# Redesigning an antibody against YukD, one round at a time

The target is YukD, a protein of the WXG100 secretion system (Wss) from an unclassified Sarcina.

Target sequence: MILIEVHVPVVQEKFEFKADENRLVYDIVNEMRQVISKKLREEDPPVAFELHSREQRRRLPPDNTLSGCGIGDGARLILV

Starting antibody Fv, numbered sequentially along each chain: VH: QVQLQESGPGLVKPSETLSLTCTVSGGSVDDFLWSWIRQPPGKGLEWIGYIIEEDIIEYNPSLRSRVTISVDTSKNQFSLKLSSVTAADTAVYYCARFPESRLNSRQGKEIWGQGTMVTVSS VL: DIQMTQSPSSLSASVGDRVTITCQASQDIYTTLNWYQQKPGKAPKLLIYDSSRLVTGVPSRFSGSGSGTDFTFTISSLQPEDIATYYCQQRLWPPYTFGLGTKVDIK

The two are predicted to dock like this:
Amino acid sequence: MILIEVHVPVVQEKFEFKADENRLVYDIVNEMRQVISKKLREEDPPVAFELHSREQRRRLPPDNTLSGCGIGDGARLILV
Amino acid sequence: QVQLQESGPGLVKPSETLSLTCTVSGGSVDDFLWSWIRQPPGKGLEWIGYIIEEDIIEYNPSLRSRVTISVDTSKNQFSLKLSSVTAADTAVYYCARFPESRLNSRQGKEIWGQGTMVTVSS
Amino acid sequence: DIQMTQSPSSLSASVGDRVTITCQASQDIYTTLNWYQQKPGKAPKLLIYDSSRLVTGVPSRFSGSGSGTDFTFTISSLQPEDIATYYCQQRLWPPYTFGLGTKVDIK
């Protein structure tokens, strides 16, 4: 489990997540989308599927894990 | 409301650089995913690339060696440069803000410019 | 690159008919599929995002469905103002590829 900061520009908010770094980026993104919609009391999850690393300046492949992408504790990510 | 307007020369000579600017009004160029898309006359749509927050950039691999997308936050603009153009680069060029979202109706709407025709001809 | 195969390339139908357009992705794109309407001389207009979510203000006769590789766009009752070319686009991974389009006409 790692702590990550995720900025979601379409709602102009930052969220902190505890994420299992050994799960696929795709699965983590979908979990975050569901949590965000519940926190904002919205019926639909945000249309934001791409997870980017600010430090690595790249999109993280959805079929790799956070740890496989070199993402560790305290990482700053963008979900678009 | 947010509006996008493409600007630049409508005619470019072969081998030269195509240069376009998208001016953003009613919003900030610092947020969202800012894209360029093109459409050759009578043909389909081709995504060119995007930029996020001035320095996270993705390009279509077919154009990567010739394309540059950049942002000028002081002018609230983002730009496209495509070098070494040929007749195959003749198209309507669109700028757009992605993605669509309901979570923030002021800033979650996908928006396209009206498009600008660029002809590559000697 | 993820290729999008859209069919048919064109169709003609009568006002009130049900119209169906399909898109197939070359790999699993989950639900990351958009549908656009483009009228001559205009920019594309997003109608449906994330496979099935209708953009606010788009008439309810438009709908979308599908996940994985097979996607469907439906106009439940074709209207004269629906004459346009329709495109699908995948949004899973760059480049964000479009289908070749389906031209819809009234006969």

All structures and binding outcomes here are computer predictions, not measurements.

## Round 1: What do heavy-chain Pro99Leu and light-chain Asp50Met do?

Prediction: The pair is expected to destabilize the complex severely. In the starting design, heavy-chain Pro99 in CDR-H3 rests against target Val10, and light-chain Asp50 in CDR-L2 forms a salt bridge with target Arg33. The variant cannot be placed reliably, so lost loop rigidity, lost charge or added bulk could each be responsible. The starting design remains the current lead.

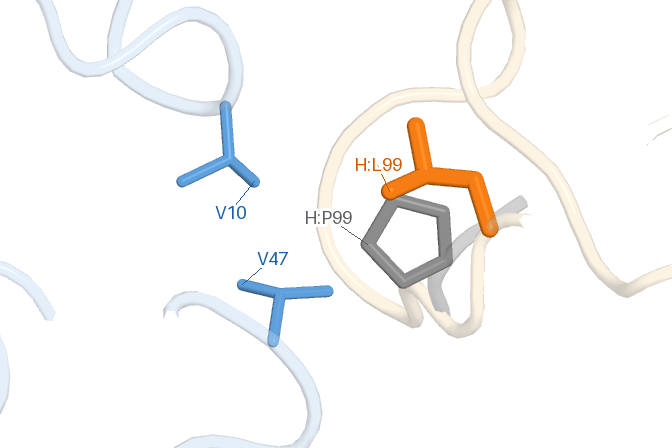
Heavy-chain Pro99Leu, with the old side chain in gray, the new one in orange, and target Val10 and Val47 in blue. Here and below, any dashes link polar atoms that lie close in one sampled model; a bond that most other predictions lack is treated as absent in the text.

## Round 2: How does light-chain Tyr49Phe fare?

Prediction: Computed binding is essentially unchanged. Both rings lie against target Val47, suggesting that this framework position has little need for the hydroxyl. Tyrosine stays.

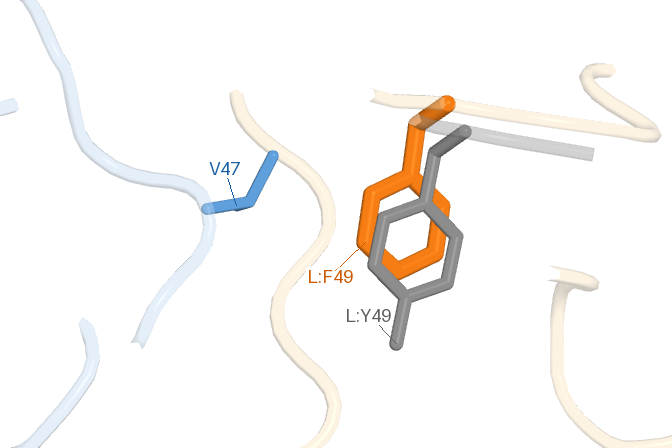
Light-chain Tyr49Phe beside target Val47.

## Round 3: What about heavy-chain Phe32His/Ile56Ala with light-chain Arg91His?

Prediction: Modelled binding is greatly diminished, and the set is dropped. Heavy-chain Phe32 and Ile56 originally contact target Val10 and His52, respectively, while light-chain Arg91 only grazes target Glu50. No dependable bound structure emerges. Weakening hydrophobic contacts is a plausible cause, but the substitutions cannot be judged separately.

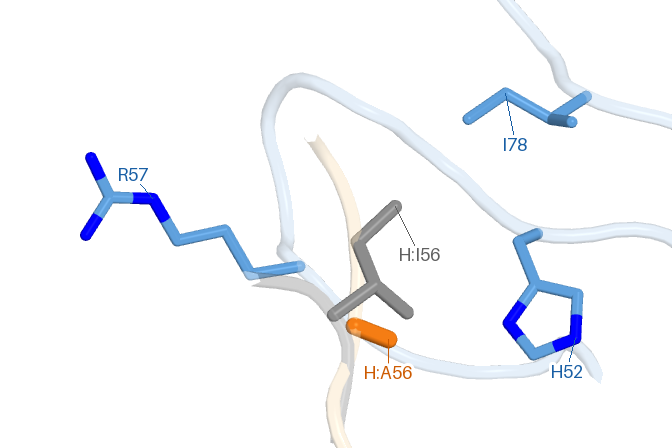
Heavy-chain Ile56Ala, overlaid on the earlier pose, with target His52, Arg57 and Ile78.

## Round 4: What follows from heavy-chain Asp55Ala/Leu103Arg?

Prediction: These substitutions are predicted to destabilize the complex. In the current lead, heavy-chain Asp55 brushes target Arg57, and heavy-chain Leu103 nestles against target Val11 and Glu42. Arginine may suit that partly nonpolar spot poorly despite the nearby acid, though the variant's placement is too uncertain to tell. Neither is kept.

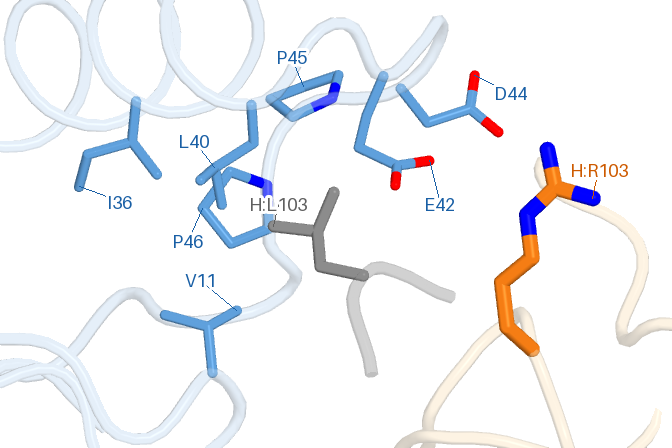
Heavy-chain Leu103Arg, overlaid on the earlier pose, near target Val11, Ile36, Leu40 and Glu42.

## Round 5: How do heavy-chain Leu33Ala and light-chain Leu92Asp fare?

Prediction: They are expected to diminish binding sharply and are discarded. Heavy-chain Leu33 covers target Val80, and light-chain Leu92 makes a backbone hydrogen bond to target Arg59. The variant has no trustworthy binding arrangement. Alanine may leave a gap, and aspartate may be costly to bury, even near an arginine.

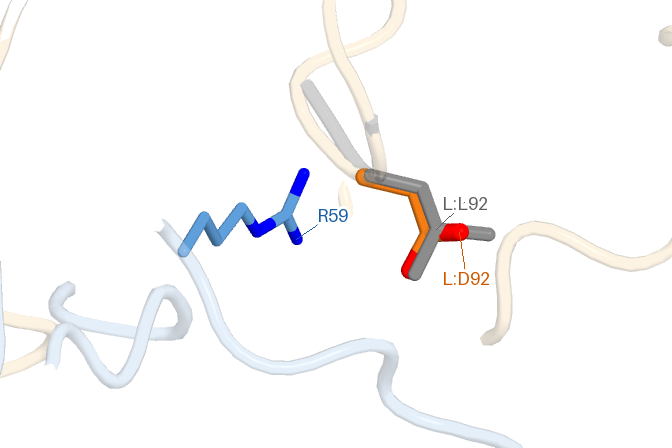
Light-chain Leu92Asp, overlaid on the earlier pose, beside target Arg59.

## Round 6: What happens with heavy-chain Glu100Val and light-chain Thr31Tyr/Trp93Tyr?

Prediction: The modelled complex is strongly destabilized. Light-chain Trp93 originally spans target Arg59, Leu60, Pro61 and Pro62. Heavy-chain Glu100 merely skims target Val47, and light-chain Thr31 has no consistent partner. Without a reliable structure for the variant, the contacts cannot identify the cause. The current lead stands.

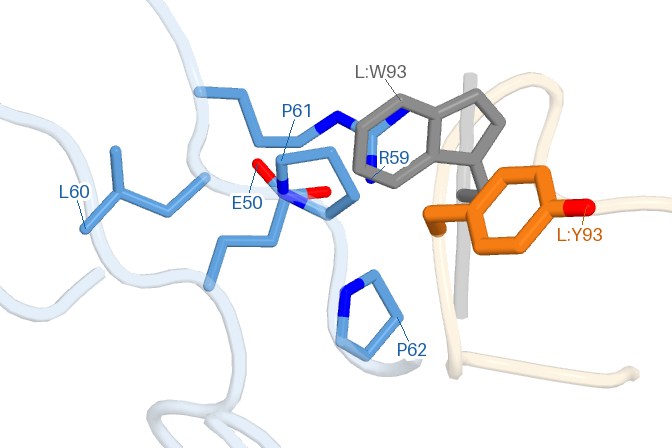
Light-chain Trp93Tyr with target Glu50 and the stretch from Arg59 to Pro62.

## Round 7: What does light-chain Arg53Leu do?

Prediction: Binding is predicted to hold steady. This CDR-L2 arginine pairs with target Asp44 and leans on target Pro45, whereas leucine makes no lasting contact. The salt bridge therefore seems dispensable, as often happens when water competes for both charges. Arginine is retained.

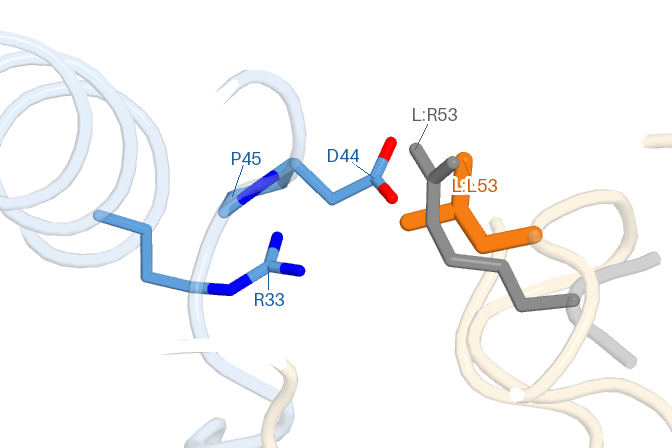
Light-chain Arg53Leu near target Arg33, Asp44 and Pro45.

## Round 8: What about heavy-chain Ser101Arg with light-chain Asp50Ile?

Prediction: Computed binding is heavily diminished, so both are set aside. Heavy-chain Ser101 sits against target Val10, where arginine might be too large, and isoleucine cannot replace the salt bridge from light-chain Asp50 to target Arg33. Both explanations are tentative because the variant finds no well-defined position on the target.

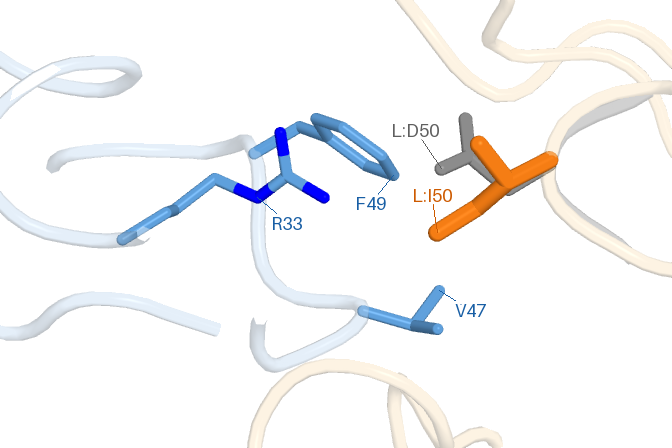
Light-chain Asp50Ile, overlaid on the earlier pose, with target Arg33, Val47 and Phe49.

## Round 9: How do heavy-chain Leu33Tyr and light-chain Tyr30Arg/Trp93Tyr fare?

Prediction: Together they are predicted to boost binding, and this becomes the current lead. Heavy-chain Tyr33 preserves the contact with target Val80 while also touching and hydrogen bonding to target Glu50, whose bond to heavy-chain Tyr50 disappears. A ring with a polar tip plausibly suits this mixed surface.

Light-chain Arg30 lies against target Tyr26, as its predecessor did, and light-chain Tyr93 shifts from the target's Arg59–Pro62 stretch to Pro62 and Asp63. Trp93Tyr also appears in round 6, so a losing combination need not condemn every member.

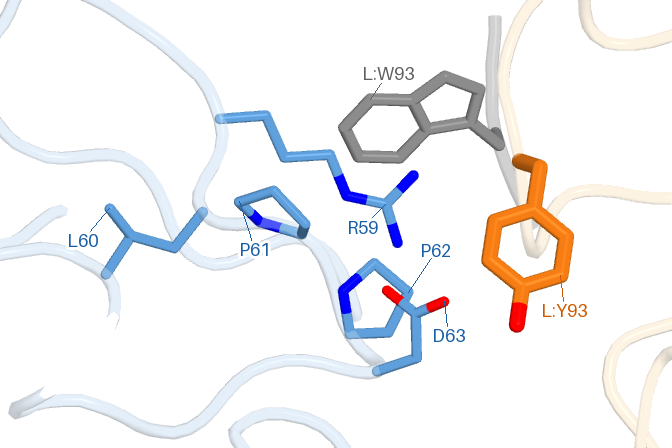
Light-chain Trp93Tyr along target residues Arg59 to Asp63.

## Round 10: What follows from light-chain Leu92Phe?

Prediction: Phenylalanine is expected to stabilize the complex and is carried forward. Leucine at this CDR-L3 position contacts target Tyr26 and Pro62; the new ring meets target Pro62 and Asp63, and the backbone hydrogen bond to target Arg59 survives. This lone substitution earns the credit, perhaps because a broad aromatic face fits well against proline.

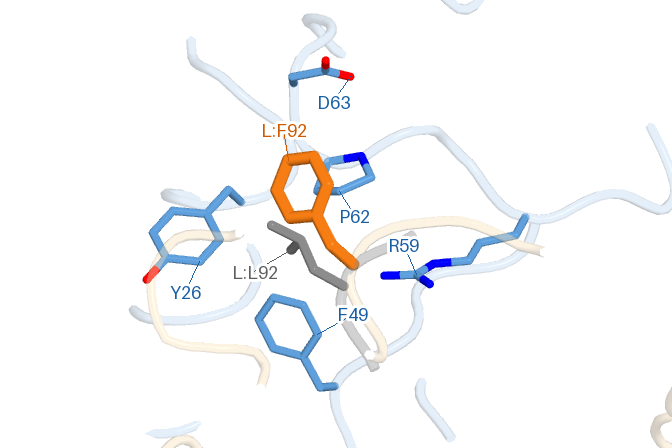
Light-chain Leu92Phe among target Tyr26, Phe49, Arg59, Pro62 and Asp63.

## Round 11: What do heavy-chain Asp31Gln and light-chain Tyr96Ile do?

Prediction: They are predicted to diminish binding substantially. Light-chain Tyr96 presses against target Glu50 and hydrogen bonds to both it and target Arg59, while isoleucine scarcely reaches the glutamate. Heavy-chain position 31 just trades a faint contact with target Pro9 for one with Gln12, making the tyrosine's loss the likelier cause. A new salt bridge from heavy-chain Asp55 to target Arg54 does not compensate, and the pair is rejected.

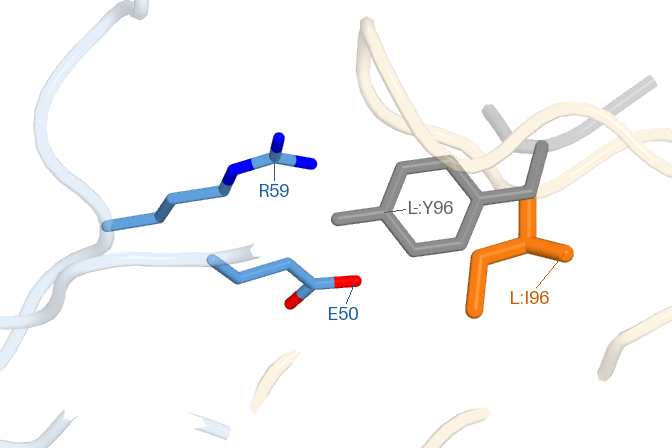
Light-chain Tyr96Ile beside target Glu50 and Arg59.

## Round 12: What happens with light-chain Arg91His/Pro94Leu?

Prediction: Modelled binding gets a boost, and both join the current lead. Light-chain His91 replaces arginine's salt bridge to target Glu50 with a hydrogen bond, touches target Ala48 and retains the backbone bond to target Arg59. Light-chain Leu94 settles against that same arginine, which proline hardly reached.

Heavy-chain Glu58 also engages target Arg59, while heavy-chain Tyr33 releases target Glu50. Closer enclosure of Arg59 may explain the gain, though neither substitution is tested alone.

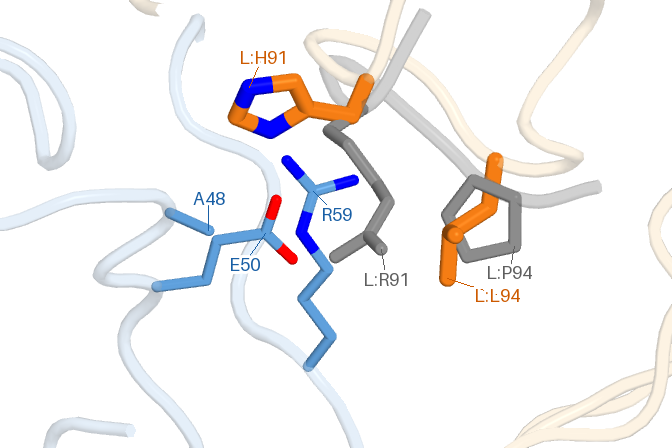
Light-chain Arg91His/Pro94Leu with target Ala48, Glu50 and Arg59.

## Round 13: What about heavy-chain Ser101Thr/Arg102Phe?

Prediction: The pair is expected to stabilize the complex and is adopted. Both old residues only brush target Val10. Heavy-chain Thr101, with its extra methyl group, now rests on target Val47, while heavy-chain Phe102 finds no steady partner, leaving its role unexplained.

Light-chain Tyr49 and Asp50 gain contact with target Phe49, as the light chain loses its salt bridges to target Arg33 and Asp44 and a hydrogen bond to the backbone of target Pro45. Better nonpolar packing may outweigh those polar links.

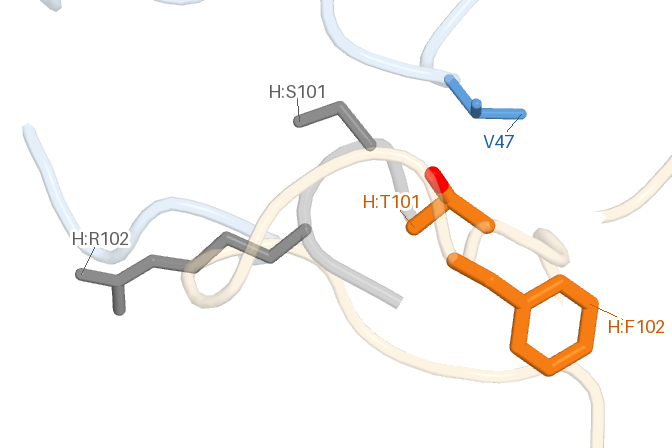
Heavy-chain Ser101Thr/Arg102Phe near target Val47, with the old binder overlaid on the new pose.

## Round 14: How does heavy-chain Asn104Met/Arg106Tyr fare?

Prediction: Computed binding is diminished, and the current lead stays. Heavy-chain Met104 turns a glancing touch on target Glu42 into close contact and a backbone hydrogen bond. Heavy-chain Tyr106 reaches target Val11, whereas arginine had no regular partner. However, heavy-chain Phe32 loses target Pro9 and heavy-chain Pro99 loses target Val47, so the additions may disturb the existing fit.

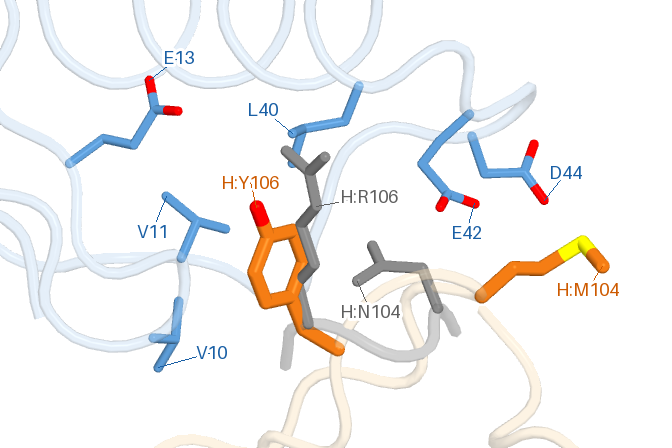
Heavy-chain Asn104Met/Arg106Tyr near target Val10, Val11, Leu40 and Glu42.

## Round 15: What follows from heavy-chain Arg106Trp and light-chain Thr31Met?

Prediction: The combination is predicted to destabilize the complex and is not kept. Tryptophan gives a previously unengaged position broad contact, including target Val10, Val11, Ile36, Leu40 and Phe49, plus a hydrogen bond to the backbone of target Asp44. Light-chain position 31 only skims target Tyr26 either way.

Meanwhile, light-chain Tyr49, Asp50 and His91 all lose contact with target Phe49. The bulky ring may displace more useful packing than it supplies.

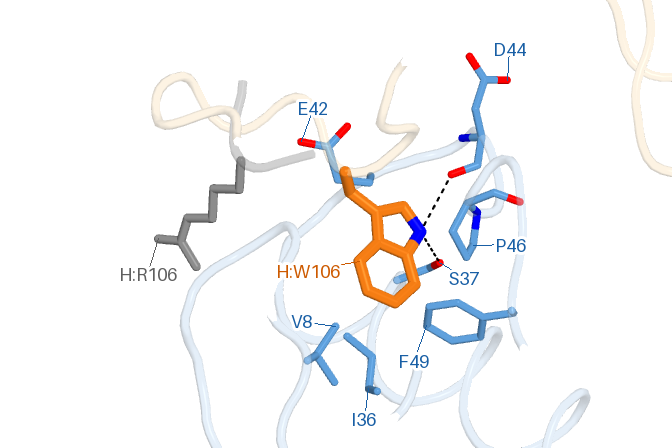
Heavy-chain Arg106Trp near target Ile36, Ser37, Glu42, Asp44 and Phe49, with the old binder overlaid on the new pose.

## Round 16: What do heavy-chain Arg106Ser and light-chain Tyr96Phe do?

Prediction: Modelled binding stays about level, and the current lead is unchanged. Neither arginine nor serine at heavy-chain position 106 engages the target consistently. Light-chain Phe96 gives up tyrosine's hydrogen bond to target Glu50 and only grazes it and target Arg59. Compared with round 11, this hints that the ring matters more than the hydroxyl, although the accompanying substitutions differ.

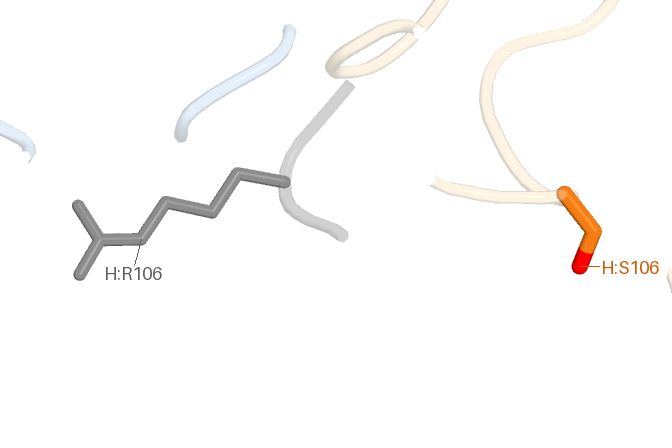
Heavy-chain Arg106Ser, with the old binder overlaid on the new pose and no target residue close enough to draw.

## Round 17: What happens with heavy-chain Tyr50Arg?

Prediction: Arginine is expected to diminish binding, so tyrosine remains. The new CDR-H2 side chain keeps a hydrogen bond to target His52 and adds a salt bridge to target Glu50, but loses the ring's snug contact with that histidine. Heavy-chain contacts with target Val47, Arg59 and Ile78 also vanish. Shape appears to count for more than charge pairing here.

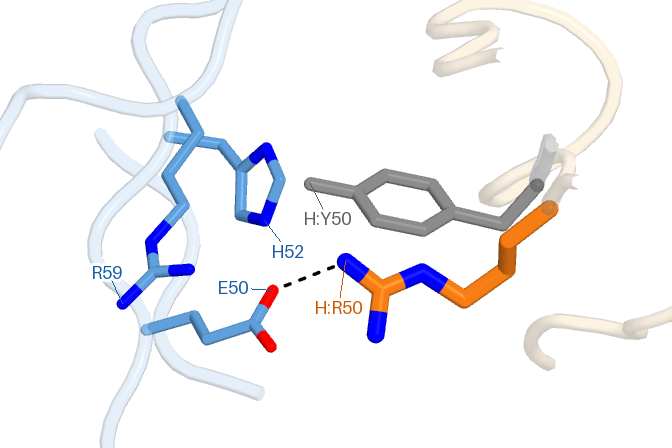
Heavy-chain Tyr50Arg with target Glu50, His52 and Arg59.

## What does YukD want from a binder?

The best design comes from round 13 and is predicted to bind far better than the start. It carries heavy-chain Leu33Tyr/Ser101Thr/Arg102Phe and light-chain Tyr30Arg/Arg91His/Leu92Phe/Trp93Tyr/Pro94Leu.

Final sequence: VH: QVQLQESGPGLVKPSETLSLTCTVSGGSVDDFYWSWIRQPPGKGLEWIGYIIEEDIIEYNPSLRSRVTISVDTSKNQFSLKLSSVTAADTAVYYCARFPETFLNSRQGKEIWGQGTMVTVSS VL: DIQMTQSPSSLSASVGDRVTITCQASQDIRTTLNWYQQKPGKAPKLLIYDSSRLVTGVPSRFSGSGSGTDFTFTISSLQPEDIATYYCQQHFYLPYTFGLGTKVDIK

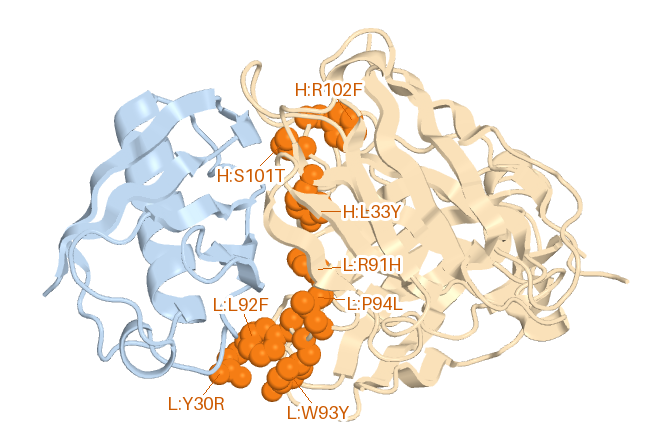
The final complex, with the target in pale blue, the binder in pale orange and side chains that differ from the start as orange spheres.

The predictions favor a CDR-L3 that closely follows target Arg59 to Asp63: aromatic rings at light-chain positions 92 and 93, leucine at 94, and backbone hydrogen bonds from 91 and 92. Of the adopted substitutions, only Leu92Phe is shown to help by itself. Light-chain His91 and Tyr96 give target Glu50 polar partners, with the ring at 96 apparently worth preserving.

They also favor covering the target's nonpolar patches. Heavy-chain Phe32 meets target Pro9 and Val10, while heavy-chain Tyr33, Tyr50, Ile52 and Ile56 spread aromatic and branched side chains over target His52, Ile78 and Val80. Compact heavy-chain Pro99 and Thr101 sit on target Val47, and light-chain Tyr49, Asp50 and His91 surround target Phe49. Acidic heavy-chain Glu53, Asp55 and Glu58 complement target Arg54, Arg57 and Arg59.

The predictions discourage exchanging the ring at heavy-chain position 50 for arginine. More tentatively, since these came in combinations, they disfavor alanine at heavy-chain 33 or 56, large aromatics at heavy-chain 106, hydrophobic replacements at light-chain 50 and aspartate at light-chain 92. On this target, a new contact or salt bridge seems a poor trade when it unsettles packing that already fits.